User: What surface does this minibinder cover on its target, a GNAT family acetyltransferase from Methanomicrobia?

Target: MVTLGGDIDIFAVSEWDAEALLALYRAGGWWKEEWDPSHIPVLVRSTFSFVVAVHRQSGRTVGMGRAISDGVSDAYIQDLVVLPEFRNRGVGKALLMRLVDICRARGISWIALVAEPGTSDFYRESGFVVMEGHIPMRYQGGERTC

Starting binder: STPAEIARAERLLRNFLSAIDHNFDGLSDETKEALREMVREIFEKYRAGAIEKIREAFFAVIRLARALEAQ

Here is the predicted structure of the unmutated complex.
């Protein structure tokens, strides 16, 4: 468990308030309104490690992140986001490093991610390096063949 | 208390127990169980009608957990 500046706590969880997490997915730009919010609790329970940042005074959930892993080989970090009014206060780095610490404590040393455009400096400052020559690819099969 | 308030309090209880279960690796299972029991007692004492008091009491339990872990 990690505390930042005495007013934000970082928790690993297997259950959390779905409304609060929905607001964070929206803040990250990843939520589509046709998606089913009831999938969020399933996602949290099934994720190898899910972390939340809580502002102690207000009780608000102000950030999140998660690691996807089988627990024995590799881990991938995604869904890292902080509410705009809490950005640039070290919350994002605290969330990221909590996930890295959890993965390493379980013996996982290969920890990777695909950085959103313009965010590579944030990850480099947190100990990540660019994998030169590697290209992230997304399956789109069947929708377009050009 | 309304059914919606009861449901919210029950979700809050599950969230808080999850936070204790998945953190404070320096504490024994016995100590974690004692902390979980304190959280359950807070919810029984205040029930669904006092969410702000439940939240405040929970963060007091978190401060206690940190203090115990630091020893």
């Amino acid at each position: 468990m990690v505390t930042l500046g005495g007013d934000i706590d970082i928790f690993a969880v297997s259950e959390w308030d779905a409304e609060a997490l929905l607001a964070l997915y929206r803040a990250g730009g990843w939520w589509k309104e046709e998606w089913d919010p009831s999938h969020i609790p399933v996602l949290v329970r099934s994720t190898f490690s899910f972390v939340v940042a809580v502002h102690r005074q207000s009780g608000r959930t102000v950030g999140m992140g998660r690691a996807i892993s089988d627990g024995v080989s590799d881990a991938y970090i995604q869904d890292l986001v902080v509410l705009p009014e809490f950005r640039n206060r070290g919350v994002g780095k605290a969330l990221l490093m909590r996930l890295v610490d959890i993965c390493r404590a379980r013996g996982i040393s290969w920890i990777a991610l695909v950085a959103e455009p313009g965010t590579s400096d944030f990850y480099r400052e947190s100990g990540f390096v660019v994998m030169e020559g590697h290209i992230p690819m997304r399956y789109q099969g069947g929708e377009r063949t050009c | 208390s309304t059914p919606a308030e009861i449901a919210r309090a029950e979700r809050l209880l599950r969230n808080f127990l999850s936070a204790i279960d998945h953190n404070f690796d320096g504490l024994s299972d016995e100590t974690k169980e004692a902390l979980r029991e304190m959280v359950r007692e807070i919810f029984e004492k205040y029930r669904a009608g006092a969410i702000e008091k439940i939240r405040e009491a929970f963060f007091a339990v978190i401060r206690l957990a940190r203090a115990l872990e630091a020893q």

Model: It covers a strand and loop running from target D9 to W16, along with the N-terminus, the loop around R56, and helical R98. The binder uses helix 1, the following loop and helix 3. All structures, and all gains, losses and unchanged outcomes, are computed rather than measured. Each mutant builds on the best design so far, called the template.

User: What do A19I and I62V do?

Model: Predicted affinity rises sharply, and this mutant becomes the template. On helix 1, I19 keeps alanine's contact with target F11 and also reaches W16. On helix 3, the smaller V62 only grazes target F11. Isoleucine plausibly fills space between the aromatic rings, though neither replacement is isolated.

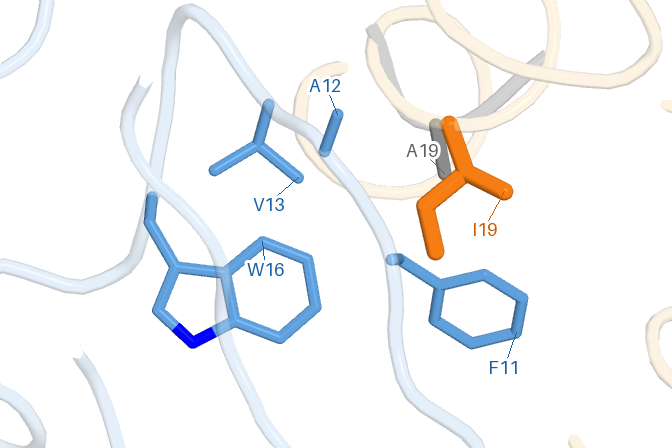
A19I beside target F11 and W16, with the old side chain gray, the new one orange and target residues blue. Throughout, dashed lines are the polar contacts of just the one model drawn; the discussion ignores those that don't recur across predictions.

User: What about S18A with N23W?

Model: The calculation strongly disfavors them, finding no reliable placement for the binder. In the template, S18 hydrogen-bonds to target S14 and E15, and loop residue N23 to target R98 and the A12 backbone. Losing the hydroxyl or crowding the loop could disrupt this network.

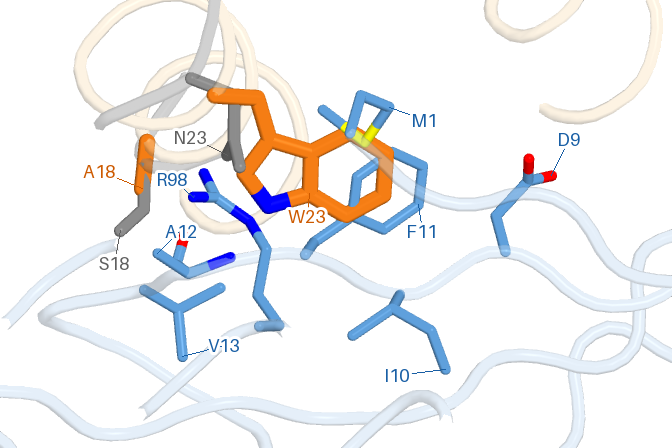
N23W and S18A laid onto the template's pose, near target F11, A12 and R98.

User: And E5D?

Model: Predicted affinity is essentially unchanged, so the template stays. Neither acidic side chain makes lasting contact with the target from this helix 1 position.

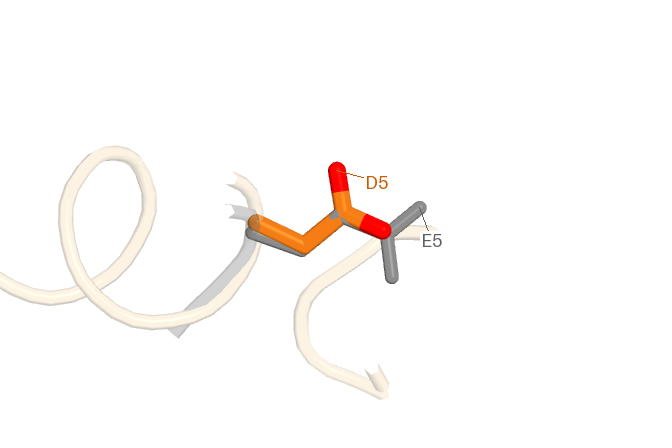
E5D, with no target residue close enough to draw.

User: How do I19G, F59A and V62W fare?

Model: They are expected to hurt greatly, and the binding arrangement becomes uncertain. Binder I19 and helix 3's F59 both rest against target F11. Shrinking them probably removes that hydrophobic cover, while tryptophan may not fit alongside.

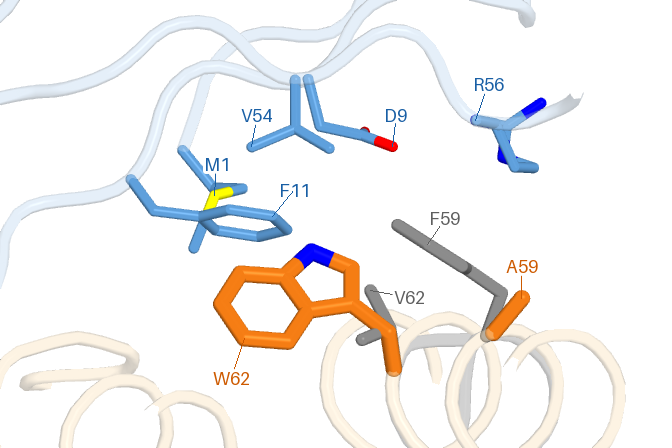
F59A and V62W laid onto the template's pose, near target F11, V54 and R56.

User: What does I19L do alone?

Model: Predicted affinity falls steeply, with no dependable pose. Leucine matches isoleucine in size but branches farther from the backbone, suggesting that the space by target F11 and W16 selects for shape as well as hydrophobicity.

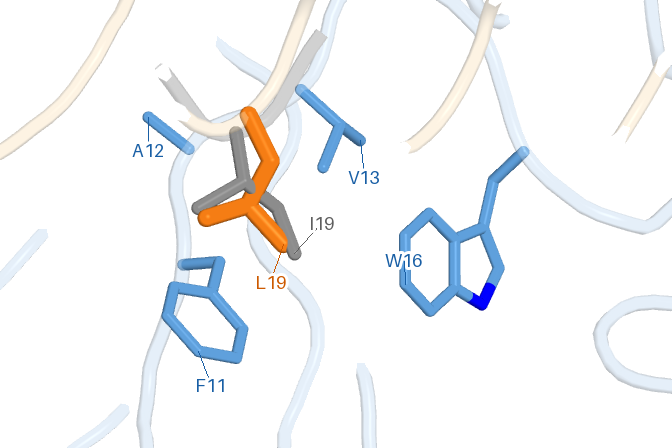
I19L beside target F11 and W16.

User: And N23L with R55Y?

Model: The modelled interaction gets much weaker, and its geometry is unresolved. Leucine cannot make binder N23's side-chain hydrogen bonds. On helix 3, tyrosine may fail to reproduce R55's bonds to the backbone of target R56 and Q57.

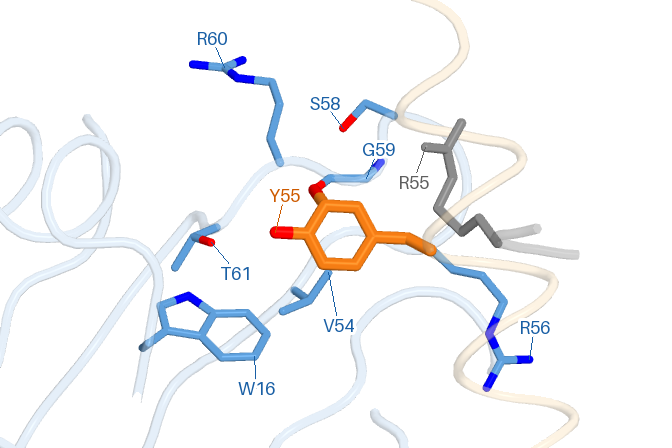
R55Y near target R56, S58 and G59.

User: What happens with N15W and R66H?

Model: The pair is strongly disfavored. On helix 1, W15 extends its contact from target W16 to E15 and D17. On helix 3, however, H66 loses arginine's salt bridge to target D9 and hydrogen bond to T3, and binder R55 loses its backbone bonds. The added surface apparently cannot compensate.

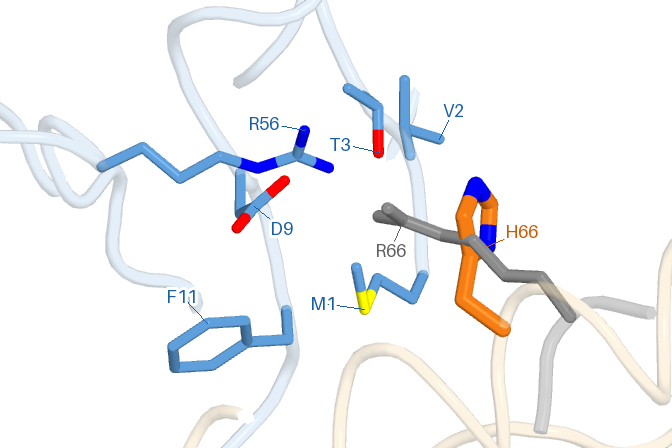
R66H near target M1, T3 and D9.

User: What about H22N?

Model: The modelled interaction gets stronger, making this the template. N22, on helix 1, keeps histidine's contacts with target A12 and V13 and its hydrogen bond to S14, while binder S18 gains contact with target E15. The smaller amide may let the helix settle more snugly.

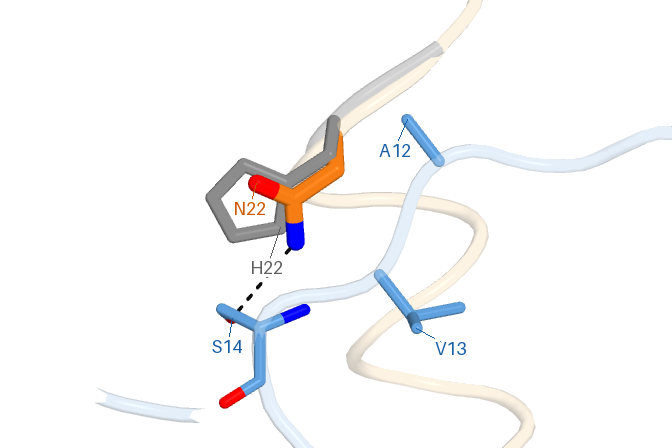
H22N beside target A12, V13 and S14.

User: How about R55H with V62L?

Model: Predicted affinity falls. H55 still bonds to the backbone of target Q57 but loses R56, S58 and G59, while L62 touches target F11 as valine does. Histidine's shorter reach may be the cost, despite a new salt bridge from binder R11 to target D17.

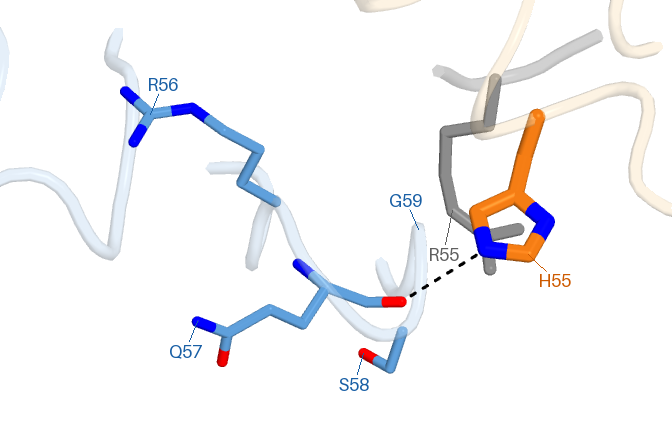
R55H beside target R56, Q57, S58 and G59.

User: And N15H?

Model: It is expected to hurt. Histidine retains the contact with target W16 and the bond to D17's backbone, and also touches E15, but binder S18 loses its packing against E15. The ring may crowd this loop.

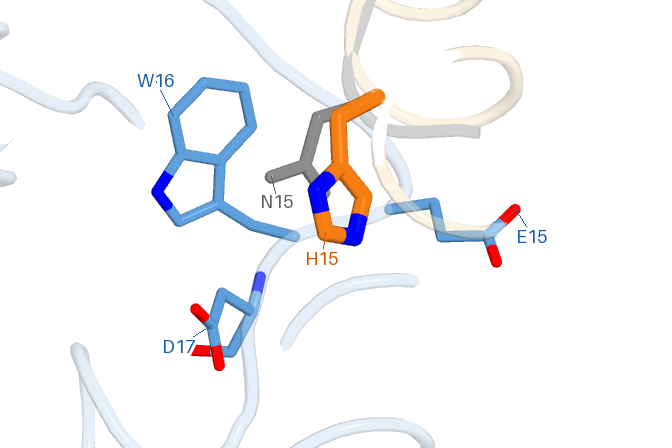
N15H near target E15, W16 and D17.

User: What do A48K and V62L do?

Model: The modelled interaction weakens greatly. Binder loop position 48 has no lasting target contact either way. L62 adds target M1 to its F11 contact, but binder F59 loses F11. Leucine may displace its neighbor, though an indirect effect of lysine remains possible.

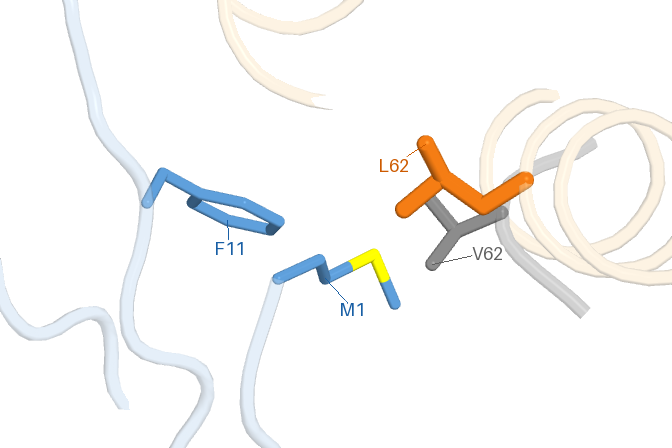
V62L beside target M1 and F11.

User: How does N15V fare?

Model: Predicted affinity drops sharply. Valine touches target E15 and W16 but loses the bond to D17's backbone, and binder R55 loses its backbone bonds too. Branching close to the helix may shift how the binder sits.

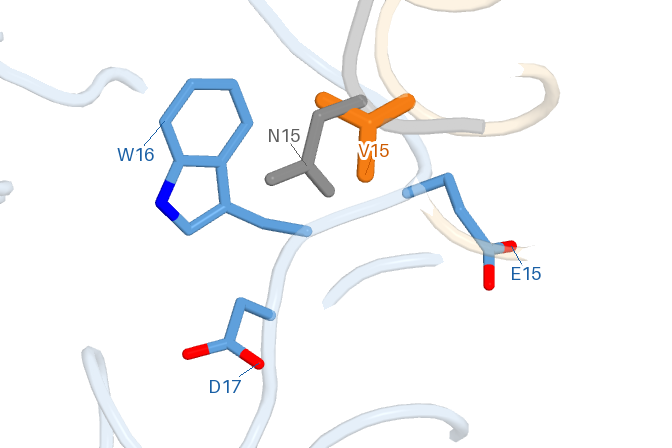
N15V near target E15, W16 and D17.

User: And R11N with S18K?

Model: The calculation strongly disfavors this helix 1 pair and gives no trustworthy pose. Binder R11 only brushes target D17, whereas S18 bonds closely to target S14 and E15. A long lysine in serine's place is the likelier problem.

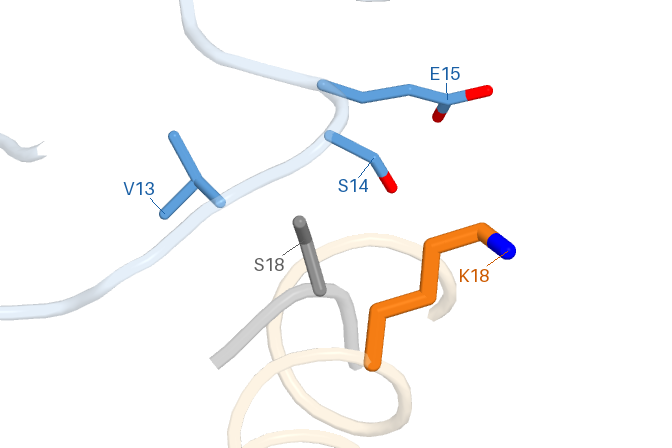
S18K beside target V13, S14 and E15.

User: What does N23D do alone?

Model: It is expected to hurt badly, leaving the binder's placement uncertain. A negative charge might seem suited to target R98, but aspartate lacks the amide hydrogen that asparagine probably donates to the backbone of target A12.

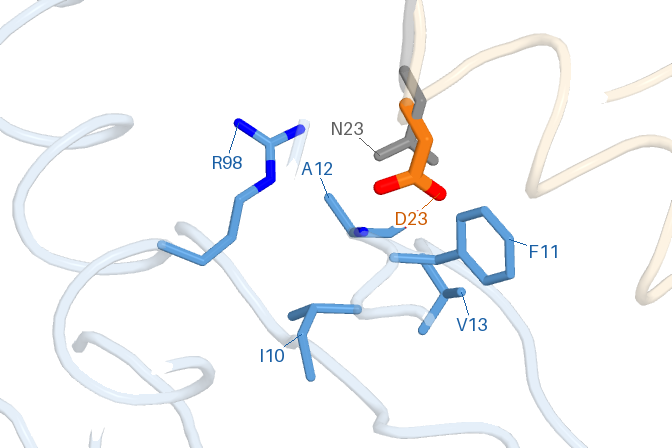
N23D laid onto the template's pose, near target F11, A12 and R98.

User: What about R11N with N15L?

Model: Predicted affinity falls a long way. N11 gives up a marginal contact with target D17. L15 touches target E15 and W16 but loses the D17 backbone bond, while binder S18 loses its hold on target E15. Bulk at binder position 15 again seems to disturb its neighbors.

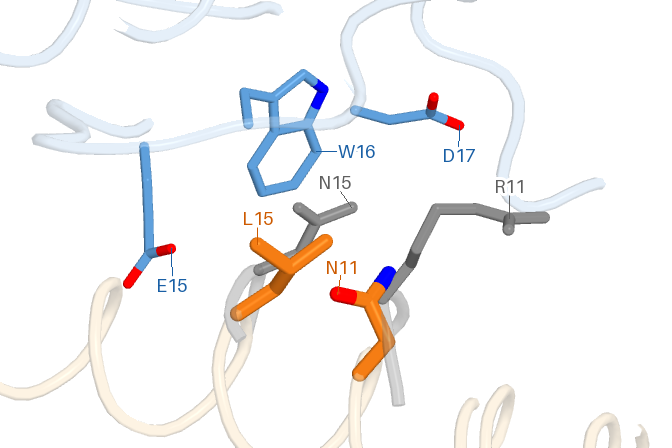
N15L and R11N near target E15, W16 and D17.

User: And N15L, R55S and R66V together?

Model: The modelled interaction gets far weaker, with no clear bound arrangement. Besides placing leucine by target W16, this removes the arginines that reach target D9 and the R56 loop. Serine and valine are probably too short to substitute, and neither carries a charge.

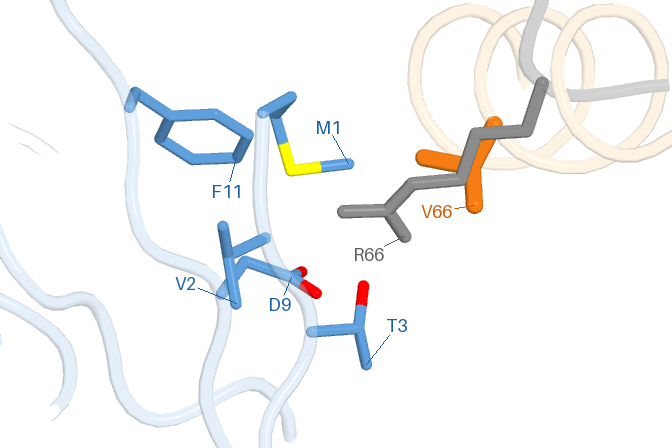
R66V near target M1, T3 and D9.

User: How do I19V and N22D fare?

Model: They are heavily disfavored. V19 still touches target F11 and W16, and D22 keeps asparagine's contacts while adding a bond to target S14's backbone. Binder R55 loses its bond to target R56, but the contacts do not readily explain so large a decline.

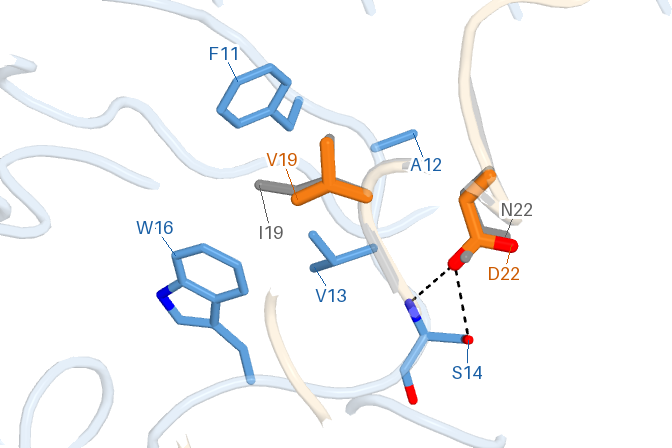
N22D and I19V near target F11, S14 and W16.

User: What about N23D, R55L and R66Q?

Model: Predicted affinity falls steeply. Here D23 forms a salt bridge with target R98 and bonds to the M1 and A12 backbone, so aspartate need not abolish that A12 link. However, L55 retains only target G59, and Q66 loses the salt bridge to target D9. These losses may outweigh any gain, and N23D is also disfavored alone.

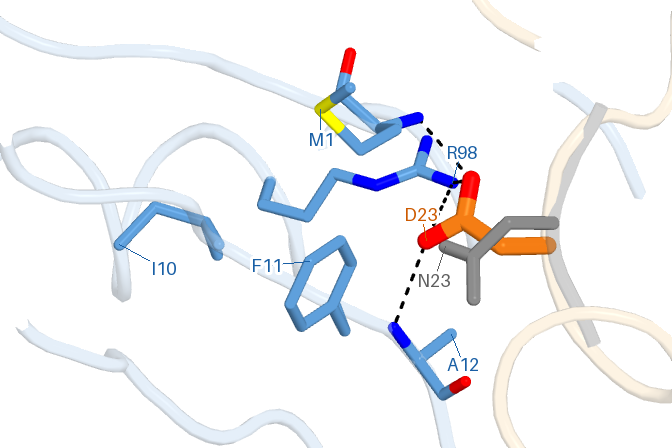
N23D beside target M1, A12 and R98.

User: And N15A, R47P and R63D?

Model: They are expected to help, and this mutant becomes the template. A15 keeps contact with target W16 without the D17 backbone bond. On helix 3, D63 forms a salt bridge with target R56, where arginine has no lasting contact. Binder loop position 47 stays off the interface, and R55 loses its bond to target R56. The new charge pairing is a plausible benefit, but no replacement is isolated.

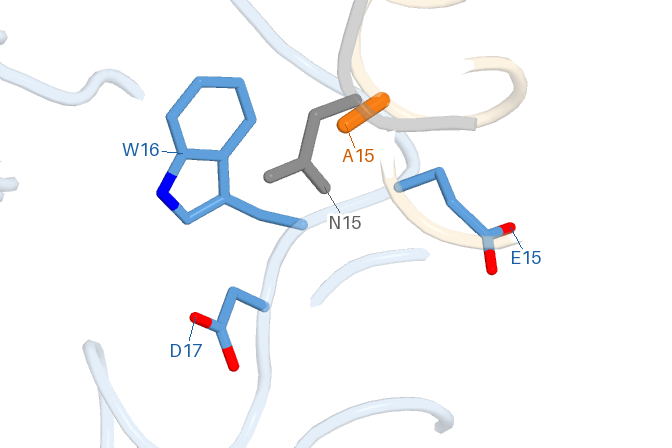
N15A near target E15, W16 and D17.

User: Which design is best overall?

Model: That last mutant, with predicted affinity far above the start. It carries N15A, A19I, H22N, R47P, I62V and R63D.

Final binder: STPAEIARAERLLRAFLSIIDNNFDGLSDETKEALREMVREIFEKYPAGAIEKIREAFFAVVDLARALEAQ

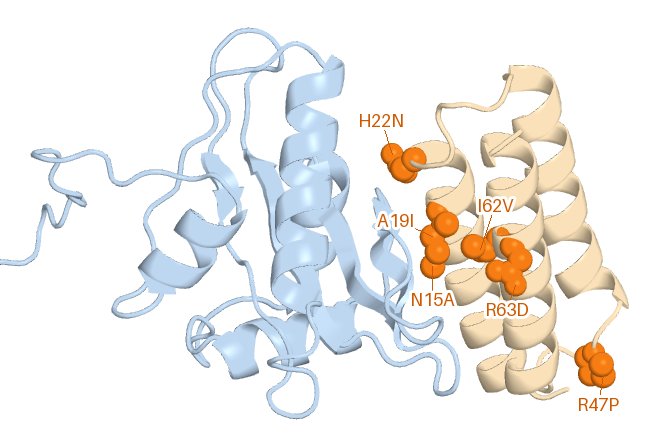
The final complex, with the target pale blue, the binder pale orange and side chains that differ from the start as orange spheres.

User: What does this target want from a binder?

Model: The predictions favor a closely fitted hydrophobic patch around target F11, formed by binder I19, F59 and V62, with isoleucine also reaching target W16. Beside it, they favor small, neutral hydrogen-bonding residues, binder S18, N22 and N23, along target A12 to E15. On helix 3, they favor a long R55 reaching the target's loop backbone, R66 paired with target D9, and D63 paired with target R56, although that evidence comes from combined replacements.

Alanine is accommodated at binder position 15, where bulky or branched side chains are disfavored. The predictions also argue against leucine at 19 and aspartate at 23 and, less directly, against enlarging V62 or replacing S18, R55 or R66. Extra contacts tend not to pay when they come at the expense of existing hydrogen bonds and packing.